Changing a nanobody against an HPt domain-containing protein

The target is an HPt domain-containing protein from Aurantimonas manganoxydans: MVSLAHSLPDDAFPPAGEGALRSPSGQRPIDLVHLARQTAGDRSLEREVLGLFVRHLQLVGVRLETAGGLELRQIAHTLKGACRNVGAFPLADAAEASERSGFDAASLAALRAEVDETLGFVTRLAR

The starting nanobody, numbered sequentially along its chain: QVQLQESGGGLVQAGGSLRLSCAASGHILIIGGTGWFRQAPGKEREFVGAIRSDDGSTSYADSVKDRFTISRDNAKNTVYLEMNNLKPEDTAVYYCAAGLFATGPISSPSNYQYWGQGTQVTVSS

Modelled complex:
Amino acid sequence: MVSLAHSLPDDAFPPAGEGALRSPSGQRPIDLVHLARQTAGDRSLEREVLGLFVRHLQLVGVRLETAGGLELRQIAHTLKGACRNVGAFPLADAAEASERSGFDAASLAALRAEVDETLGFVTRLAR
Amino acid sequence: QVQLQESGGGLVQAGGSLRLSCAASGHILIIGGTGWFRQAPGKEREFVGAIRSDDGSTSYADSVKDRFTISRDNAKNTVYLEMNNLKPEDTAVYYCAAGLFATGPISSPSNYQYWGQGTQVTVSS
């Protein structure tokens, strides 16, 4: 792994030191080395993947405002897989933490914050 | 640019077998999942089955369950649809599709952002 350490399910750019773009987590929202590995260094594919990931995160953000029950579980499951595929490991961890807590209010608030942080980072990265 | 290409279609007699391939440019098939759909003349596009790249799990439409098998060769960046015991009602153009991030049921075409051009499968009685 890509593993994962916990549960599973299914994947250019600013120089190091873009710490001003980082959230309180202290890590970059996306591991760019991992993403480059996943796309075999194809910068056009990287850009396309990140664009689709932005769309995915936008939909998740909206869905999290109203979701409950089985929908929350599905959102967290698919988000976790998508994040691990592209290297958005802090967000994957937040999704997993929400699953483990049974989606308590604190973990959901942290998850929403991490979605916003990751979305902001990717959006700025795609320019 | 990601492109998907199906191959392996053709004419086969009822009861026969056929193996379709879906090859992708780039590494798209290692991210998300791959689905197979089919469309017969005058009918809507129908889900056949899918495989998730993260855990390799598969899902199939009831009409093809136990006859069709989806597998993946990561080294070749290729997904296969092995079709056994083919019936005339399986006659259709078969499309492979790739989705990076599922947002709903895996059988929904809206989950797939990349589509191949299709390969014809004709099953004669």

Every structure and outcome here is a prediction; none comes from a binding experiment.

What happens with G to F at position 32 in the binder's CDR1 loop, together with G to W at position 104 in CDR3? The glycines only graze the target's N85 and Q74, respectively. The pair comes out ahead in the prediction and becomes the best design so far. The binder shifts, settling F32 against the target's V49 and L52, and W104 against Q74. The rings probably cover surface that glycine leaves bare, though their shares cannot be separated.

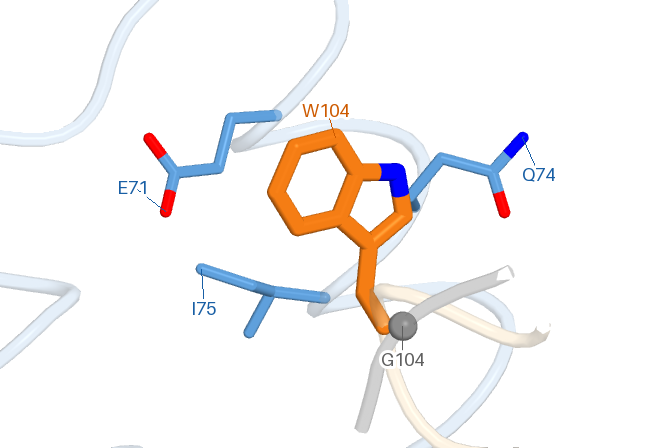
G to W at position 104 near the target's E71, Q74 and I75, with the old residue gray, the new orange and the target's residues blue. In every panel, a dashed line is a polar contact in that particular model; the discussion ignores those that don't recur across predictions.

How does that design take G to I at position 33 and F to V at position 101? The binder's G33 has no steady contact, while F101 lies against the target's F53, H56, T78 and A82. The result is a large predicted gain, and both changes are kept. I33 makes no steady contact either, but V101 sits on the target's L52, F53 and H56, and the binder shifts again, letting its L29 backbone hydrogen-bond to the target's Q38. The smaller valine may allow better seating, or isoleucine may shape CDR1.

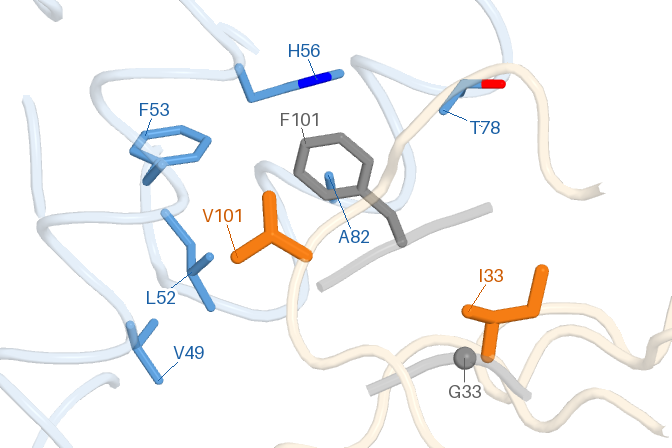
F to V at position 101 and G to I at position 33, with the target's V49, L52, F53, H56, T78 and A82.

What about D to H at position 55 in CDR2, with W to V at position 104? The binder's D55 hydrogen-bonds to the target's H77, and W104 now rests on H56, L59, V60 and I75. This variant falls far behind in the prediction and is dropped. Its H55 has no steady partner, and V104 reaches only the target's T78. Either the lost bond or the lost nonpolar cover could be responsible.

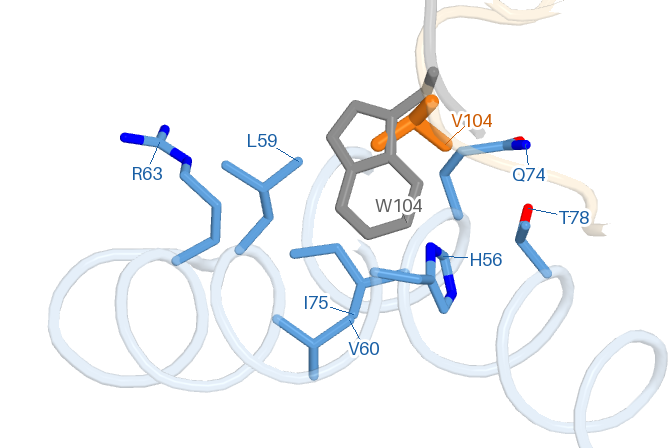
W to V at position 104, with the target's H56, L59, V60, R63, Q74, I75 and T78.

Does it matter if we make I to L at position 30 and Q to T at position 113? The binder's I30 nestles against the target's Q38, T39 and V49, bonds backbone to backbone with Q38, and makes a backbone hydrogen bond to N85. Q113 leans on the target's L52. We get what is expected to be a much weaker binder, and set it aside. L30 retains only a backbone bond to Q38, and T113 hardly reaches L52, so both sites plausibly contribute.

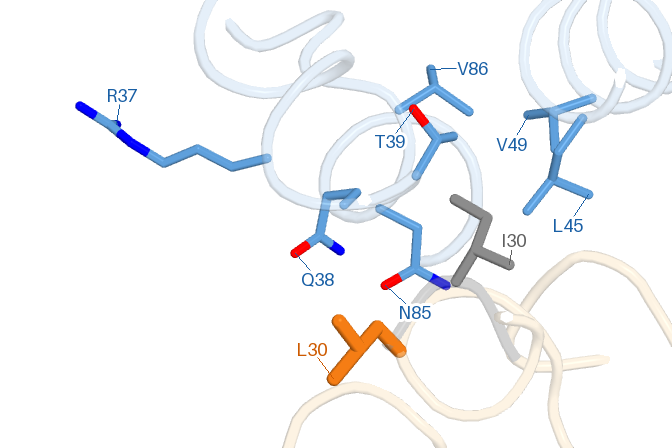
I to L at position 30, with the target's R37, Q38, T39, L45, V49, N85 and V86.

And I to F at position 30 alone, where isoleucine has those same partners? This is computed to be strongly unfavorable, so isoleucine stays. The ring touches the target's L35, Q38, T39, V49 and N85, yet neither it nor the neighboring L29 hydrogen-bonds to Q38. Extra bulk seems to pry the loop out of position.

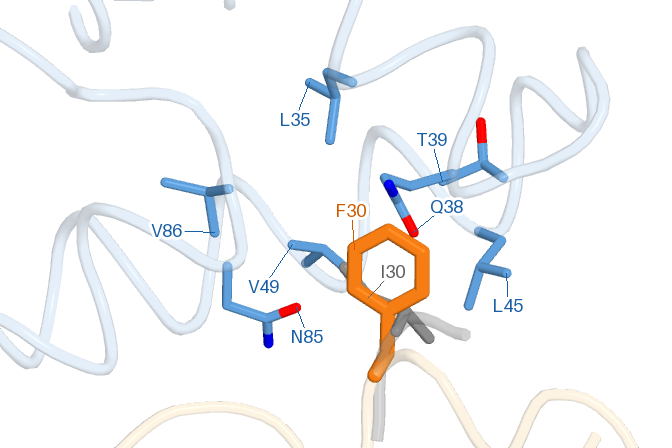
I to F at position 30, with the target's L35, Q38, T39, L45, V49, N85 and V86.

What follows from I to F at position 31 and Q to R at position 113? The binder's I31 just brushes the target's N85, and Q113 rests on L52. The predicted loss is large, and neither change is kept. The complex cannot be modelled with confidence, so there are no reliable contacts to explain it.

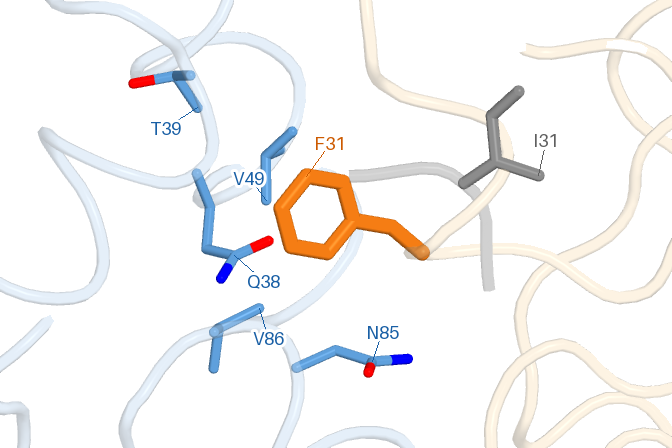
I to F at position 31, with the target's Q38, T39, V49, N85 and V86.

How about D to R at position 55, where the aspartate hydrogen-bonds to the target's H77? This is predicted to impair binding greatly and is discarded. The arginine lacks that bond and brings its positive charge close to the target's R84, so repulsion is a likely factor.

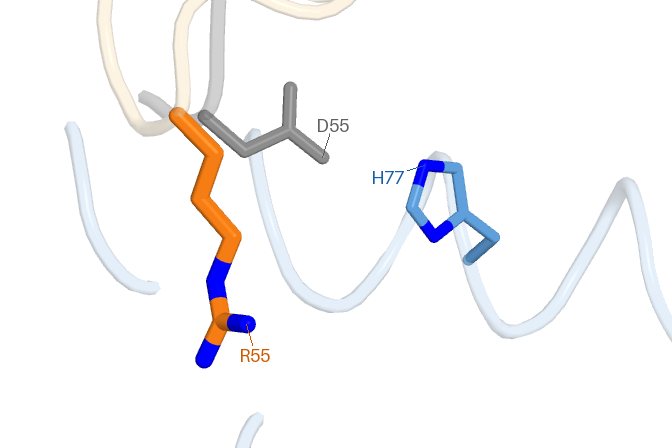
D to R at position 55, with the target's H77.

What do H to N at position 27 and P to E at position 109 do? The binder's H27 touches the target's D42 and L45, while P109 has no steady contact. Together they are computed to be favorable, giving a new best design so far. N27 stays on L45 and hydrogen-bonds to the backbone of the target's T39, whereas E109 remains unengaged. The small amide may suit this spot, but the round does not isolate it.

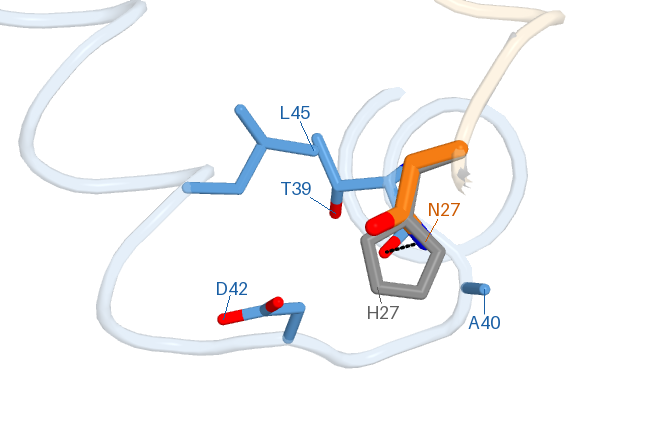
H to N at position 27, with the target's T39, A40, D42 and L45.

Now consider L to P at position 100, where leucine lies across the target's E48, V49 and L52: what would you expect? The variant comes out far behind in the prediction, and leucine remains. Proline keeps V49 and L52 but misses E48, and the binder's N27 and L29 lose their hydrogen bonds. Its short, rigid ring may disturb how both loops sit.

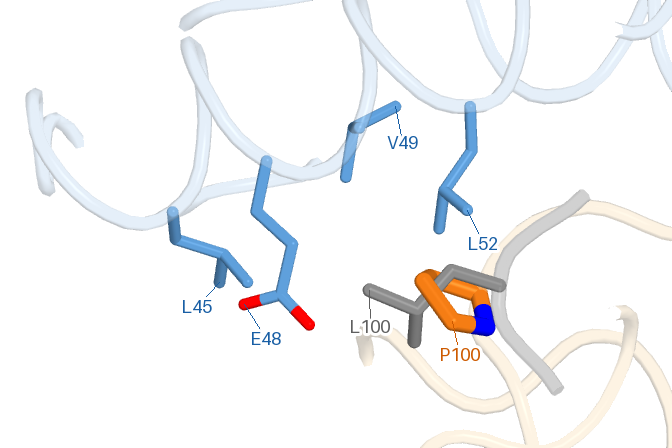
L to P at position 100, with the target's L45, E48, V49 and L52.

What of A to G at position 102, where alanine only skims the target's H56, T78 and A82? Predicted binding is about the same, and alanine is retained. Glycine still grazes T78, and the missing methyl group apparently contributed little.

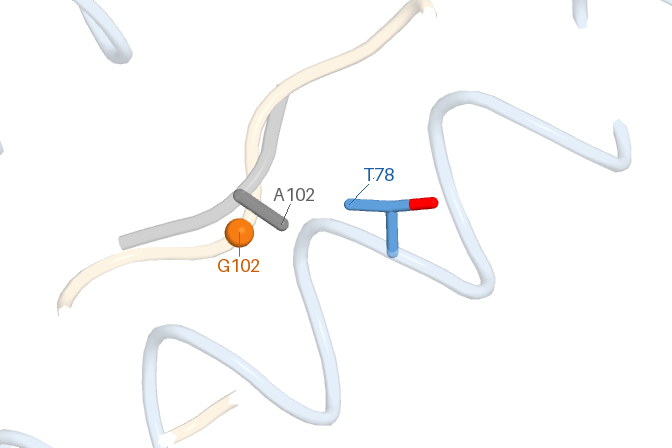
A to G at position 102, with the target's T78.

How does W to Y at position 104 fare, with tryptophan by now only brushing the target's L59 and E71? It is predicted to improve binding and is carried forward. Tyrosine lies against the target's E71, Q74 and I75 and makes a backbone hydrogen bond to R63, while the binder's V101 and N111 gain bonds to the target's H56. A slimmer ring with a polar tip probably fits this partly polar patch better.

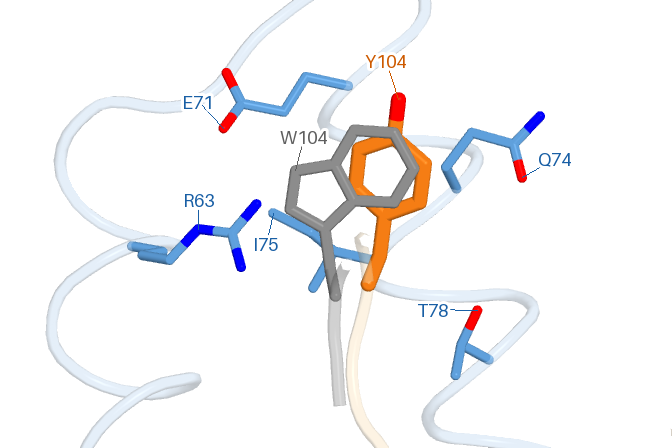
W to Y at position 104, with the target's R63, E71, Q74, I75 and T78.

What does I to L at position 30 do by itself, with isoleucine still on the target's Q38, T39, V49 and N85? It brings a large predicted loss and is rejected. Leucine keeps those neighbors and adds L45, but the backbone pairing with Q38 disappears. Since the two side chains are isomers, shape appears to matter more than oiliness alone.

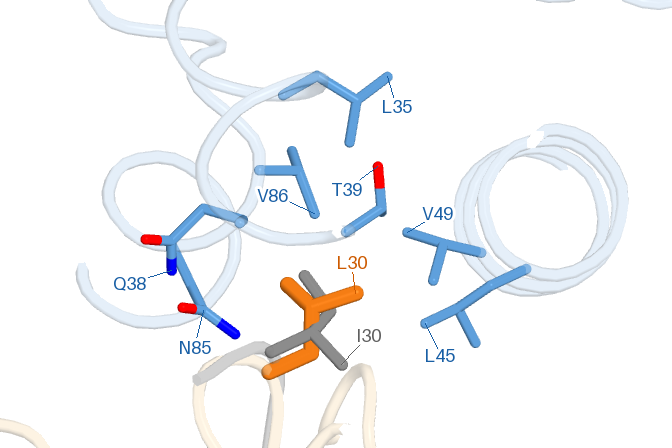
I to L at position 30, with the target's L35, Q38, T39, L45, V49, N85 and V86.

And next door, L to E at position 29, where leucine touches the target's Q38 and bonds to it through the backbone? The prediction hardly moves, so leucine stays. Glutamate preserves both contacts, suggesting that the backbone matters most here.

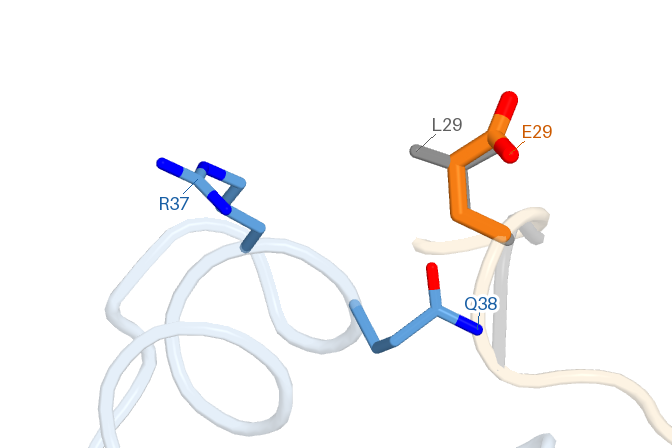
L to E at position 29, with the target's R37 and Q38.

Where do V to L at position 101 and N to S at position 111 lead? The binder's V101 sits on the target's L52, F53 and H56, and both old residues hydrogen-bond to H56. The pair is computed to be strongly unfavorable and is dropped. L101 keeps L52 and F53 but trades H56 for A82 and N85, and S111 has no steady partner. Letting go of H56 is a plausible cause, though we cannot apportion it between the changes.

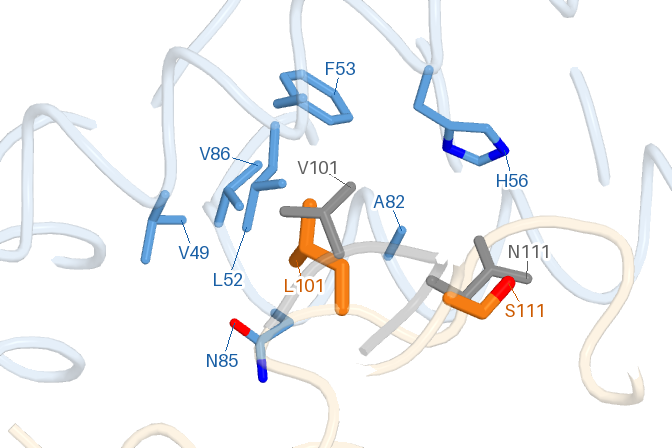
V to L at position 101 and N to S at position 111, with the target's V49, L52, F53, H56, A82, N85 and V86.

What about T in that CDR1 site, I to T at position 30, where isoleucine contacts the target's Q38, T39, V49 and N85? The variant is expected to be a far weaker binder and is not kept. Threonine touches only T39 and L45, without the backbone bonds. It branches like isoleucine but is smaller and polar, so branching alone seems insufficient.

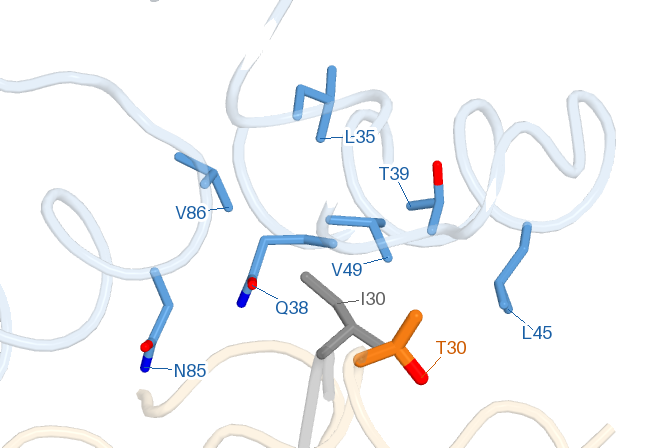
I to T at position 30, with the target's L35, Q38, T39, L45, V49, N85 and V86.

What comes of N to H at position 27 with Y to D at position 104? The binder's N27 now just rests on the target's L45, while Y104 engages R63, E71, Q74 and I75. A large predicted loss rules the pair out. The binder shifts, H27 moves to the target's A40, and D104 finds no steady contact. A short acid probably cannot replace the ring near E71, although position 27 may share the blame.

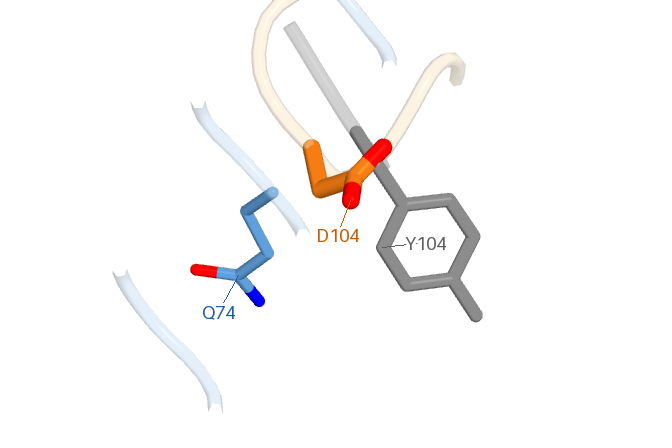
Y to D at position 104 near the target's Q74, with the old binder laid onto the new pose.

How do I to L at position 30 and F to V at position 32 combine? The binder's I30 has its usual partners, including the target's Q38, and F32 now covers G81, A82 and N85. The pair lands far behind in the prediction and is set aside. L30 again lacks the pairing with Q38, and V32 touches only N85. Leucine alone already brings a large predicted loss, so valine's own effect is unclear.

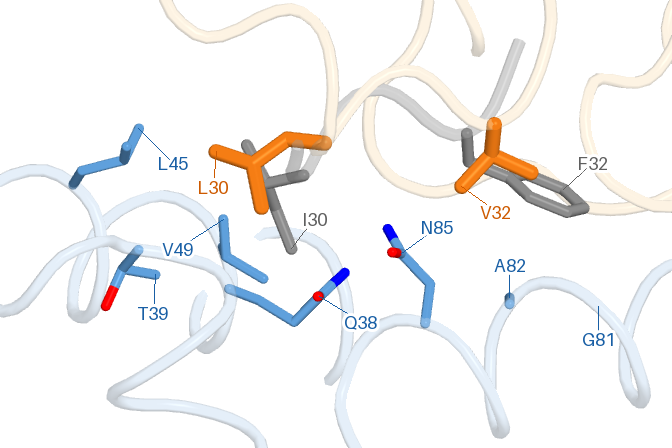
I to L at position 30 and F to V at position 32, with the target's Q38, T39, L45, V49, G81, A82 and N85.

What about D to T at position 55 with N to D at position 111? The binder's D55 now only grazes the target's H77, and N111 hydrogen-bonds to H56. These changes are predicted to impair binding and are not adopted. T55 has no steady contact, D111 scarcely meets H56, and the binder's R52 loses its bond to the backbone of the target's H77. Either lost bond could account for it.

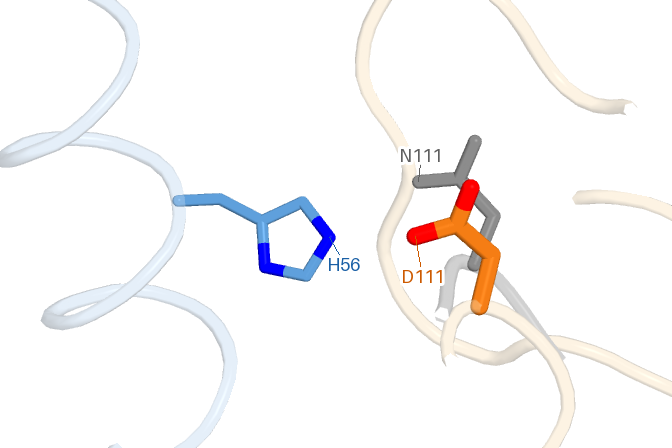
N to D at position 111, with the target's H56.

The best design overall thus carries N27, F32, I33, V101, Y104 and E109. It has a confidently modelled interface and comes out far ahead of the start in the prediction.

Its sequence: QVQLQESGGGLVQAGGSLRLSCAASGNILIIFITGWFRQAPGKEREFVGAIRSDDGSTSYADSVKDRFTISRDNAKNTVYLEMNNLKPEDTAVYYCAAGLVATYPISSESNYQYWGQGTQVTVSS

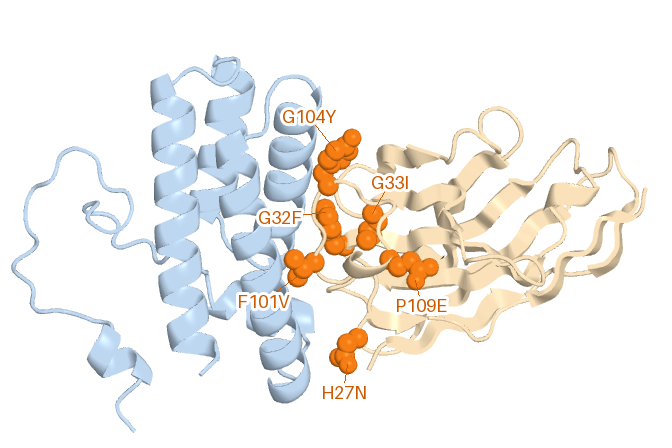
The final complex, target pale blue and binder pale orange, with side chains that differ from the start as orange spheres.

So what does this target want? In CDR1, the predictions favor isoleucine at position 30, fitted against the target's Q38, T39 and V49 with its backbone paired to Q38. The binder's F32 covers the target's G81, A82 and N85, and N27 rests on L45, though neither was tested alone. In CDR3, they favor leucine at 100 and a compact valine at 101 on the nonpolar patch around the target's V49, L52 and F53, tyrosine at 104 against E71, Q74 and I75, and asparagine at 111 bonding to H56. The binder's R52 and Y114 add hydrogen bonds to the target's H77 and E48. Positions 29 and 102 tolerate the changes tried. The predictions argue against leucine, phenylalanine or threonine at 30, proline at 100 and a positive charge at 55, and, less directly, against small side chains at 104.